# Mutating a minibinder against a TerB family protein

The target is a tellurite resistance TerB family protein: MKAISHHTALIYTMVIVSAADGSMSEKELKIIGELTKVLPSFQGFDHSRLLAVCQECAQILQEPDGADAVMGLIDEGLPDVLHETAYWVALEVALADRRIALEEVRMLDALRRRLEIDKLTAAAIERGARAKYQVA

Starting minibinder: SEKARRLYRRLVALGEALERAVRSGAPEETIERIFDALRHTFAEFVHQRMREWPREGGPDRYR

Modelled complex:
Amino acid sequence: MKAISHHTALIYTMVIVSAADGSMSEKELKIIGELTKVLPSFQGFDHSRLLAVCQECAQILQEPDGADAVMGLIDEGLPDVLHETAYWVALEVALADRRIALEEVRMLDALRRRLEIDKLTAAAIERGARAKYQVA
Amino acid sequence: SEKARRLYRRLVALGEALERAVRSGAPEETIERIFDALRHTFAEFVHQRMREWPREGGPDRYR
Repeated sequence: MKAISHHTALIYTMVIVSAADGSMSEKELKIIGELTKVLPSFQGFDHSRLLAVCQECAQILQEPDGADAVMGLIDEGLPDVLHETAYWVALEVALADRRIALEEVRMLDALRRRLEIDKLTAAAIERGARAKYQVA
Repeated sequence: SEKARRLYRRLVALGEALERAVRSGAPEETIERIFDALRHTFAEFVHQRMREWPREGGPDRYR
């Protein structure tokens, strides 16, 4: 597999989680776009490339073992320091509608395991992401 | 599967249509319609591929 940039890896993470349940809301897509504009990890990213990156993800995913290939590319494209960032952006997208579908839960767990994020750290990130979306 | 291949082919076609519309300066409404179709097709394709993906630790990890 060819290595991908950390920008691409984070985008793959967000889009596969967002689309995992068979729908991608405008709210989820807006959050993905906003994250690419504000996160320091996206410095230098050419936002006109976002669609092309999603298309590249689909091209990989259509291959026989495409889901494993995408997860492998995400892992290879992310320096260790960004593994927690990837989990966080996945949660931001998953929590956009205040409900997490079973398919999204399964995807988040697969991501955590692949990126070797321990359960305590994952729980802390989940708590932080949920706190952001709390509404009185 | 054949369903996933059909979805992927449609996804590719919509992506090409969107690129042509943007390059040609198509109306914003046209670009939005193509993008919406692309978004729906992408989600359906990903969902289909995720259903076909073998789960680590067995098929019912969360059951």

All structures and binding effects described here are computed, not measured.

## Round 1: R39→I and R49→D

In binder helix 2, R39 forms a salt bridge with target E26 and hydrogen-bonds to M24's backbone. Binder R49 bonds to the target backbone at L61, E63 and P64. Is binding enhanced by R39→I with R49→D?

Prediction: No, diminished. No reliable binding pose emerges, plausibly because neither replacement side chain can donate those hydrogen bonds. The starting design remains the parent sequence, the basis for further mutations.

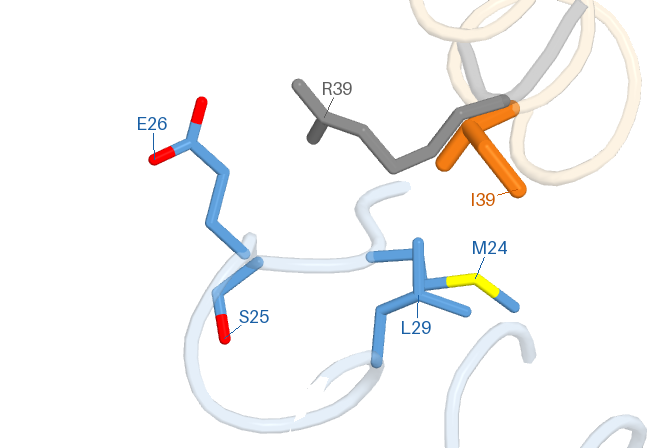
R39→I overlaid on the parent's pose near target M24, E26 and L29, with the old side chain gray, the new one orange and target residues blue. These views use one predicted model apiece and draw its polar contacts as dashes; the text counts only contacts that most of the models share.

## Round 2: M50→L

Binder M50, in helix 2, rests against target M107. Is M50→L expected to increase affinity?

Prediction: No; no change is expected. Leucine keeps that contact and adds target A20 and a backbone hydrogen bond with R106, suggesting that either hydrophobic residue fits. The parent sequence stays.

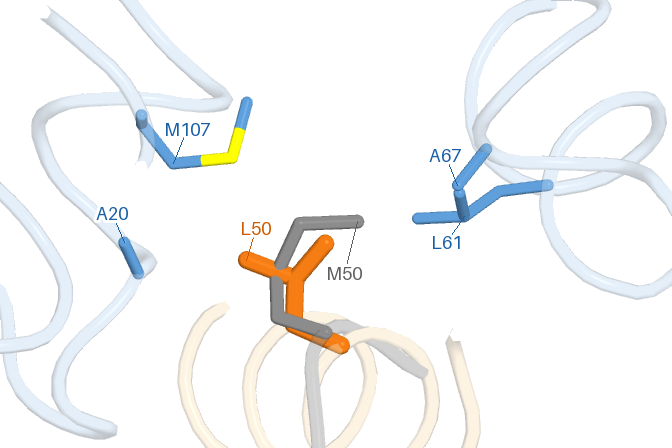
M50→L among target A20, L61, A67 and M107.

## Round 3: Y62→R

Y62, in the binder's tail loop, makes no lasting target contact. Should Y62→R be considered a gain-of-binding variant?

Prediction: No, the effect is neutral. Arginine finds no steady partner either and is not kept.

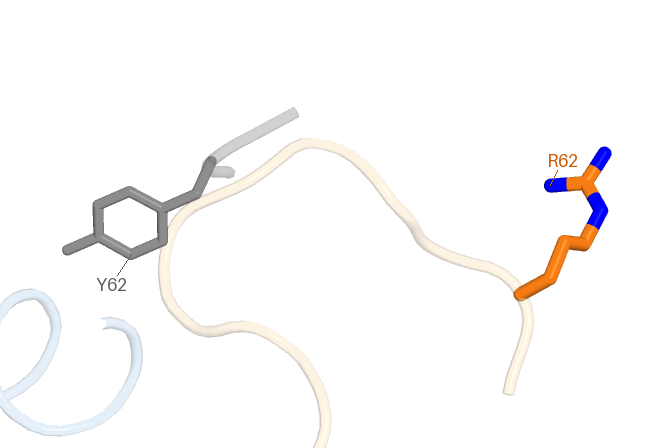
Y62→R, with no target residue close enough to draw.

## Round 4: Y8→F and Y62→R

Binder Y8, in helix 1, lies against target A58, Q59 and Q62, while binder Y62 is unengaged. Is binding enhanced by Y8→F with Y62→R?

Prediction: No, essentially unaltered. Phenylalanine touches the same residues, so the hydroxyl seems dispensable, and the arginine remains free. Neither is kept.

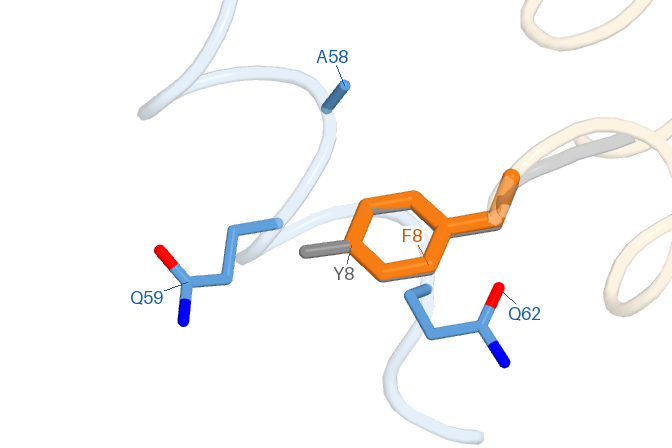
Y8→F beside target A58, Q59 and Q62.

## Round 5: F35→E and R61→K

Binder F35, in helix 2, touches target L29; R61 in the binder's tail has no steady partner. Are F35→E and R61→K expected to increase affinity?

Prediction: No; no change is expected. Neither new residue engages the target, which suggests that the lost L29 contact matters little. The parent sequence stands.

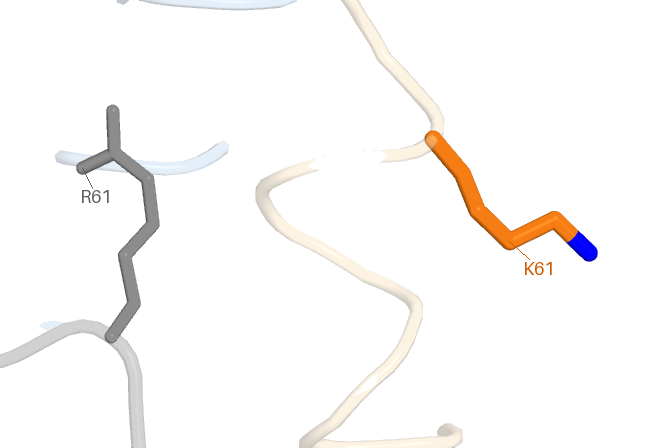
R61→K, with no target residue within drawing range.

## Round 6: R55→Q and R61→L

Binder R55, late in helix 2, grazes target R106, while binder R61 is free. Should R55→Q with R61→L be considered a gain-of-binding variant?

Prediction: No, it is neutral. Glutamine grazes the same residue and leucine finds no partner, so both positions appear peripheral here. Both mutations are dropped.

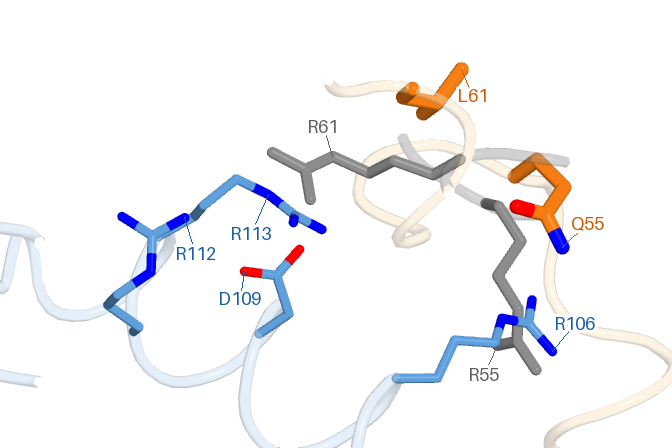
R55→Q and R61→L with target R106, D109, R112 and R113.

## Round 7: R39→Q and R49→L

Binder R39 holds target M24 and E26, and binder R49 holds the target backbone around L61. Is binding enhanced by R39→Q with R49→L?

Prediction: No, diminished. The variant cannot be placed with confidence and is discarded. As in round 1, losing positively charged hydrogen-bond donors is a likely cause, though neither round separates the two positions.

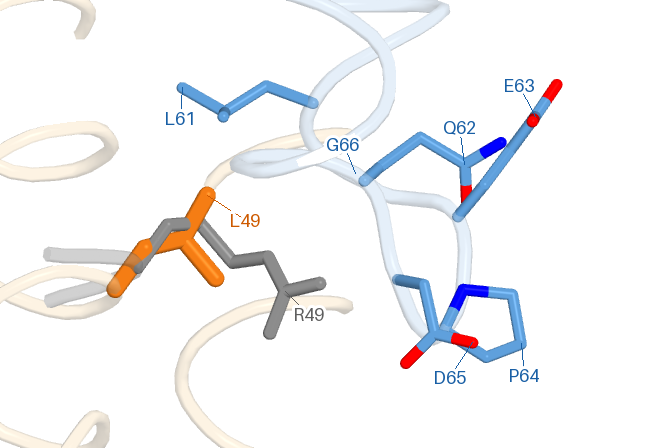
R49→L overlaid on the parent's pose beside target L61 through G66.

## Round 8: P54→F and P59→D

Binder P54 sits late in helix 2 and P59 in the tail, neither in steady contact with the target. Are P54→F and P59→D expected to increase affinity?

Prediction: Yes, an increase is expected. The phenylalanine packs against target R106 and M107. The aspartate forms salt bridges with target R106 and R113, plus a backbone hydrogen bond with R113.

Added nonpolar contact and complementary charge probably outweigh some packing lost by binder F42 and W53, although neither mutation can take sole credit. Both enter the parent sequence.

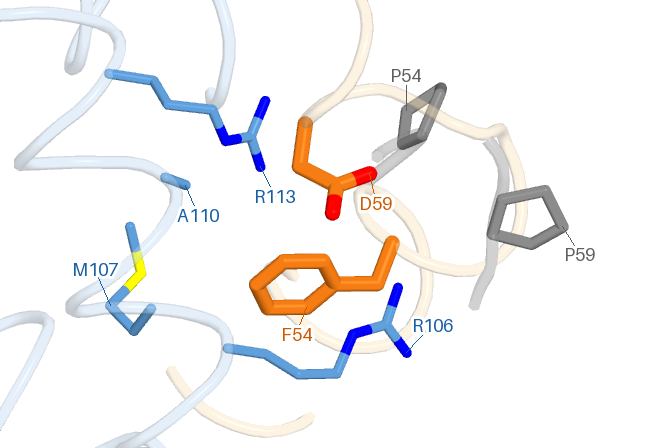
P54→F and P59→D with target R106, M107, A110 and R113.

## Round 9: H47→R and Y62→R

Binder H47, in helix 2, hydrogen-bonds to the backbone of target A20 and touches D21 and G22. Binder Y62 now brushes target R113. Should H47→R with Y62→R be considered a gain-of-binding variant?

Prediction: No, it is neutral. Binder R47 exchanges the hydrogen bond for a salt bridge with target E103, perhaps an even trade, while binder R62 has no steady contact. Neither is retained.

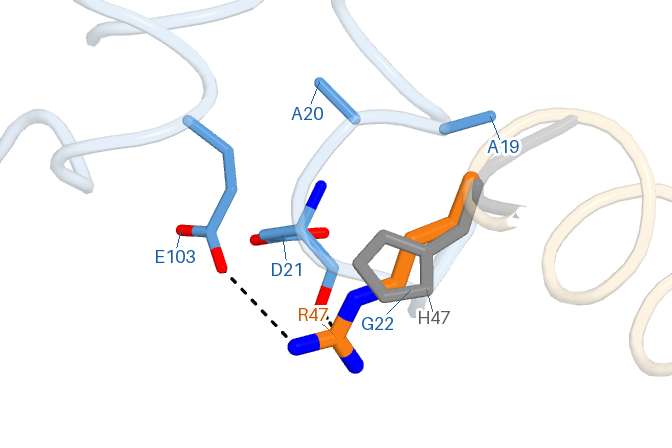
H47→R near target A20, D21, G22 and E103.

## Round 10: R49→K and Y62→R

Binder R49 bonds to the backbone of target L61 and E63, and binder Y62 skims target R113. Is binding enhanced by R49→K with Y62→R?

Prediction: Yes, enhanced. Lysine preserves the positive charge, along with the packing and hydrogen bond at target L61. Binder R62 lies against target R114 despite their like charges.

These contacts do not readily explain the gain. Earlier neutral results with Y62→R hint at the lysine, but it is not tested alone. Both are carried forward.

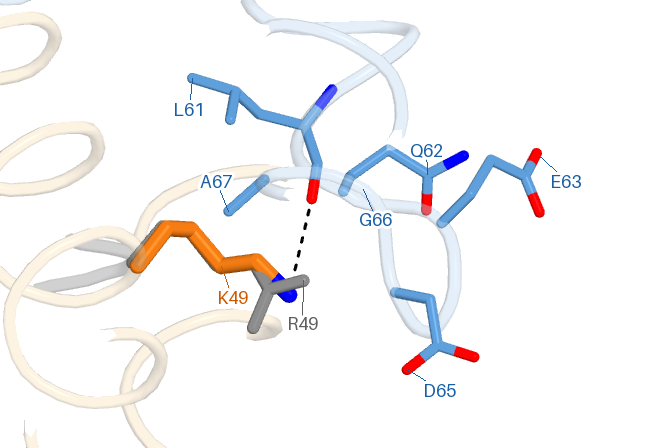
R49→K beside target L61, Q62, E63 and D65.

## Round 11: L38→F and F45→Q

In binder helix 2, L38 only just reaches target L51, while F45 covers target A58, L61 and Q62. Are L38→F and F45→Q expected to increase affinity?

Prediction: Yes, an increase is expected. The larger binder F38 settles against target L51 and Q55. Binder Q45 still touches target A58 and L61 and adds a hydrogen bond to A58's backbone. Fuller packing, the new polar bond or both may be responsible. Both mutations join the parent sequence.

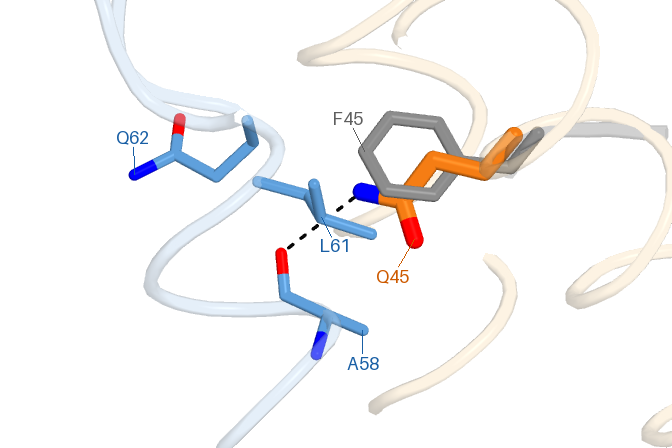
F45→Q with target A58, L61 and Q62.

## Round 12: A43→L and V46→Y

Midway along binder helix 2, A43 meets target A19, G22 and S23, and V46 meets target I16 and A19. Should A43→L with V46→Y be considered a gain-of-binding variant?

Prediction: No, it loses much of its modelled binding and has no dependable pose. The surfaces probably sit too close here for one or both larger side chains. The parent sequence is unchanged.

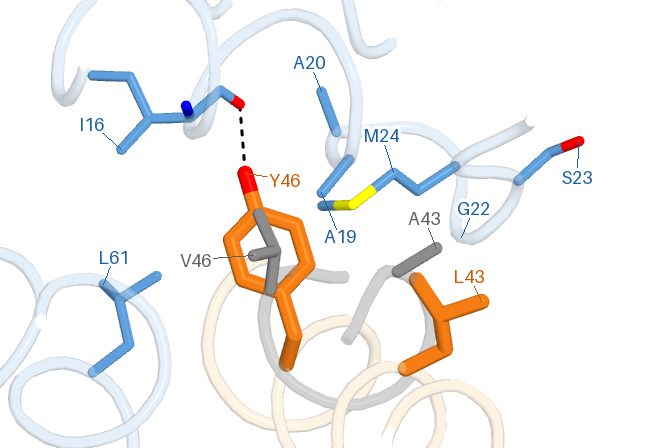
A43→L and V46→Y among target I16, A19, G22 and S23.

## Round 13: Y8→F and M50→L

Binder Y8 contacts target A58, Q59 and Q62; binder M50 now contacts target A67 and M107. Is binding enhanced by Y8→F with M50→L?

Prediction: No, essentially unaltered. The ring keeps its partners, and leucine touches target I16, A20 and M107. Although some contacts elsewhere are lost, both conservative swaps again seem tolerated. Neither is adopted.

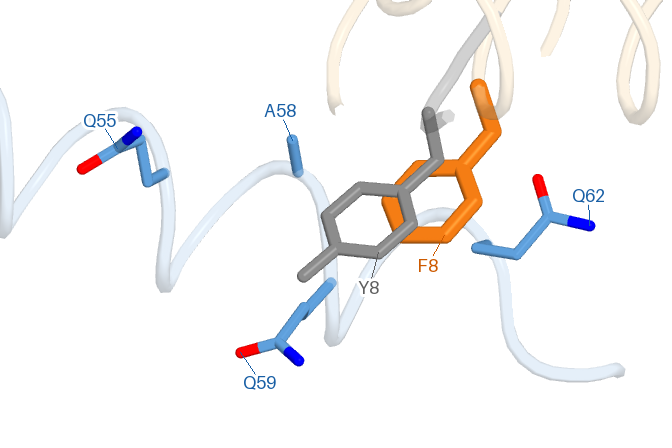
Y8→F near target Q55, A58, Q59 and Q62.

## Round 14: Y8→Q and L11→Y

In binder helix 1, Y8 rests on target A58, Q59 and Q62, and L11 lightly touches target Q55 and A58. Are Y8→Q and L11→Y expected to increase affinity?

Prediction: No; a large decrease is expected. The variant has no convincing pose and is dropped. Losing the ring at position 8, crowding position 11 or both could explain this.

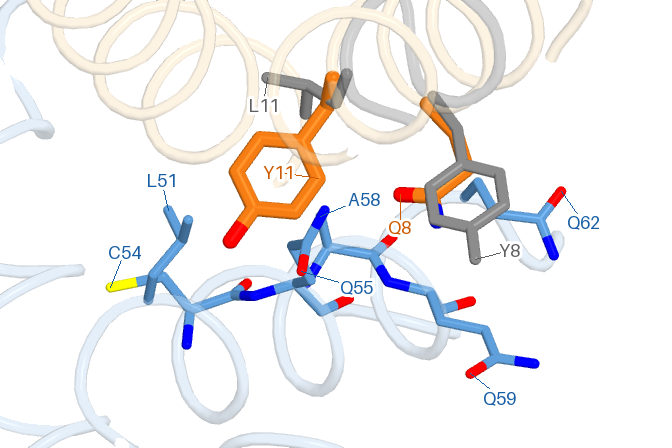
Y8→Q and L11→Y overlaid on the parent's pose near target Q55, A58, Q59 and Q62.

## Round 15: E19→K

Binder E19, in helix 1, has no stable target contact. Should E19→K be considered a gain-of-binding variant?

Prediction: No, it is neutral. Lysine is equally unengaged, so the charge here probably matters little. It is not kept.

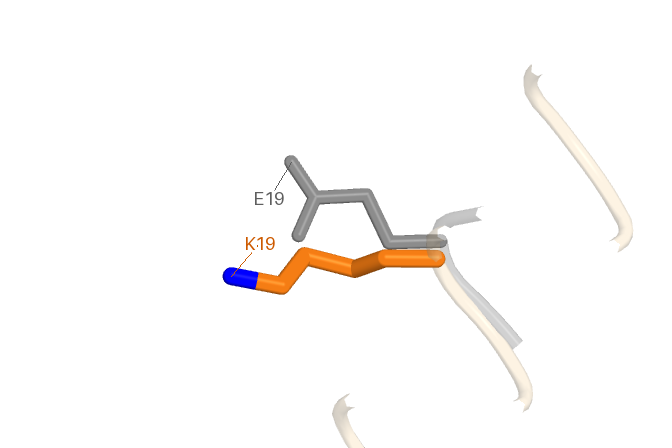
E19→K, with no target residue near enough to show.

## Round 16: Y8→E

Binder Y8 lies across target A58, Q59 and Q62. Is binding enhanced by Y8→E alone?

Prediction: No, greatly diminished. Glutamate touches only target Q62, and binder Q45, K49 and R62 also lose contacts. Since phenylalanine is tolerated and the glutamine variant fares poorly, this patch likely prefers a broad aromatic surface to a flexible polar chain. Tyrosine stays.

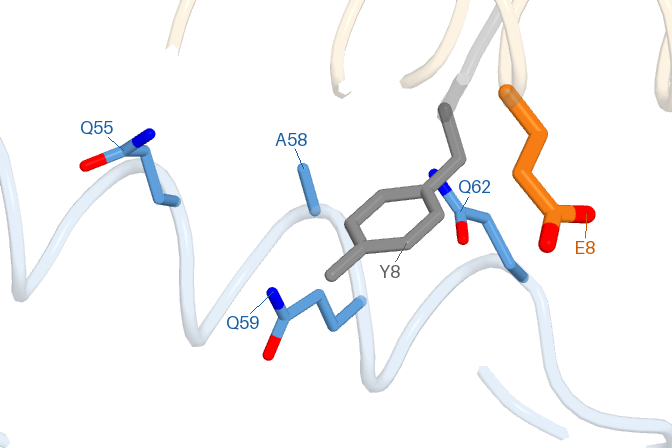
Y8→E beside target Q55, A58, Q59 and Q62.

## Round 17: R51→E

Binder R51, in helix 2, makes no persistent target contact. Is R51→E expected to increase affinity?

Prediction: Yes, an increase is expected. Glutamate forms a salt bridge with target R106, an attraction that apparently outweighs repulsion from nearby target E103. Binder M50 also gains contact with target M71. The mutation is kept.

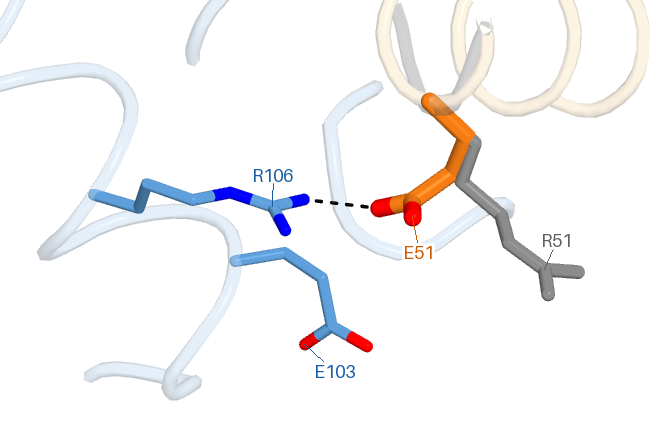
R51→E with target E103 and R106.

## The resulting design

The best design combines L38→F, F45→Q, R49→K, R51→E, P54→F, P59→D and Y62→R. It is predicted to bind far better than the starting design, with a confidently modelled interface.

Final sequence: SEKARRLYRRLVALGEALERAVRSGAPEETIERIFDAFRHTFAEQVHQKMEEWFREGGDDRRR

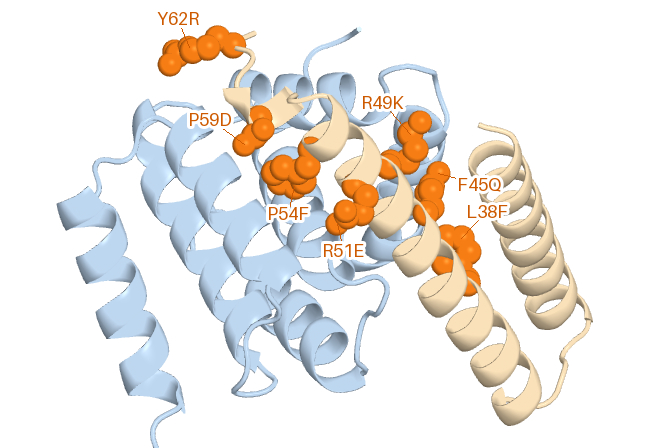
The final complex, with the target pale blue, the binder pale orange and the mutated side chains as orange spheres.

## What this target wants from a binder

The predictions favor an interface carried by binder helix 2, supported by an aromatic ring at position 8 in helix 1. Binder F38, F42, W53 and F54 supply broad packing surfaces, with methionine or leucine at 50. Binder R39, Q45 and K49 offer hydrogen-bond donors to the target backbone, while acidic residues at binder positions 51 and 59 complement target R106 and R113.

The predictions argue against replacing the ring at binder position 8 with a flexible polar chain, enlarging positions 43 and 46 together, or removing both positive charges at 39 and 49. Among the retained mutations, only R51→E is tested alone, so the others are supported as pairs.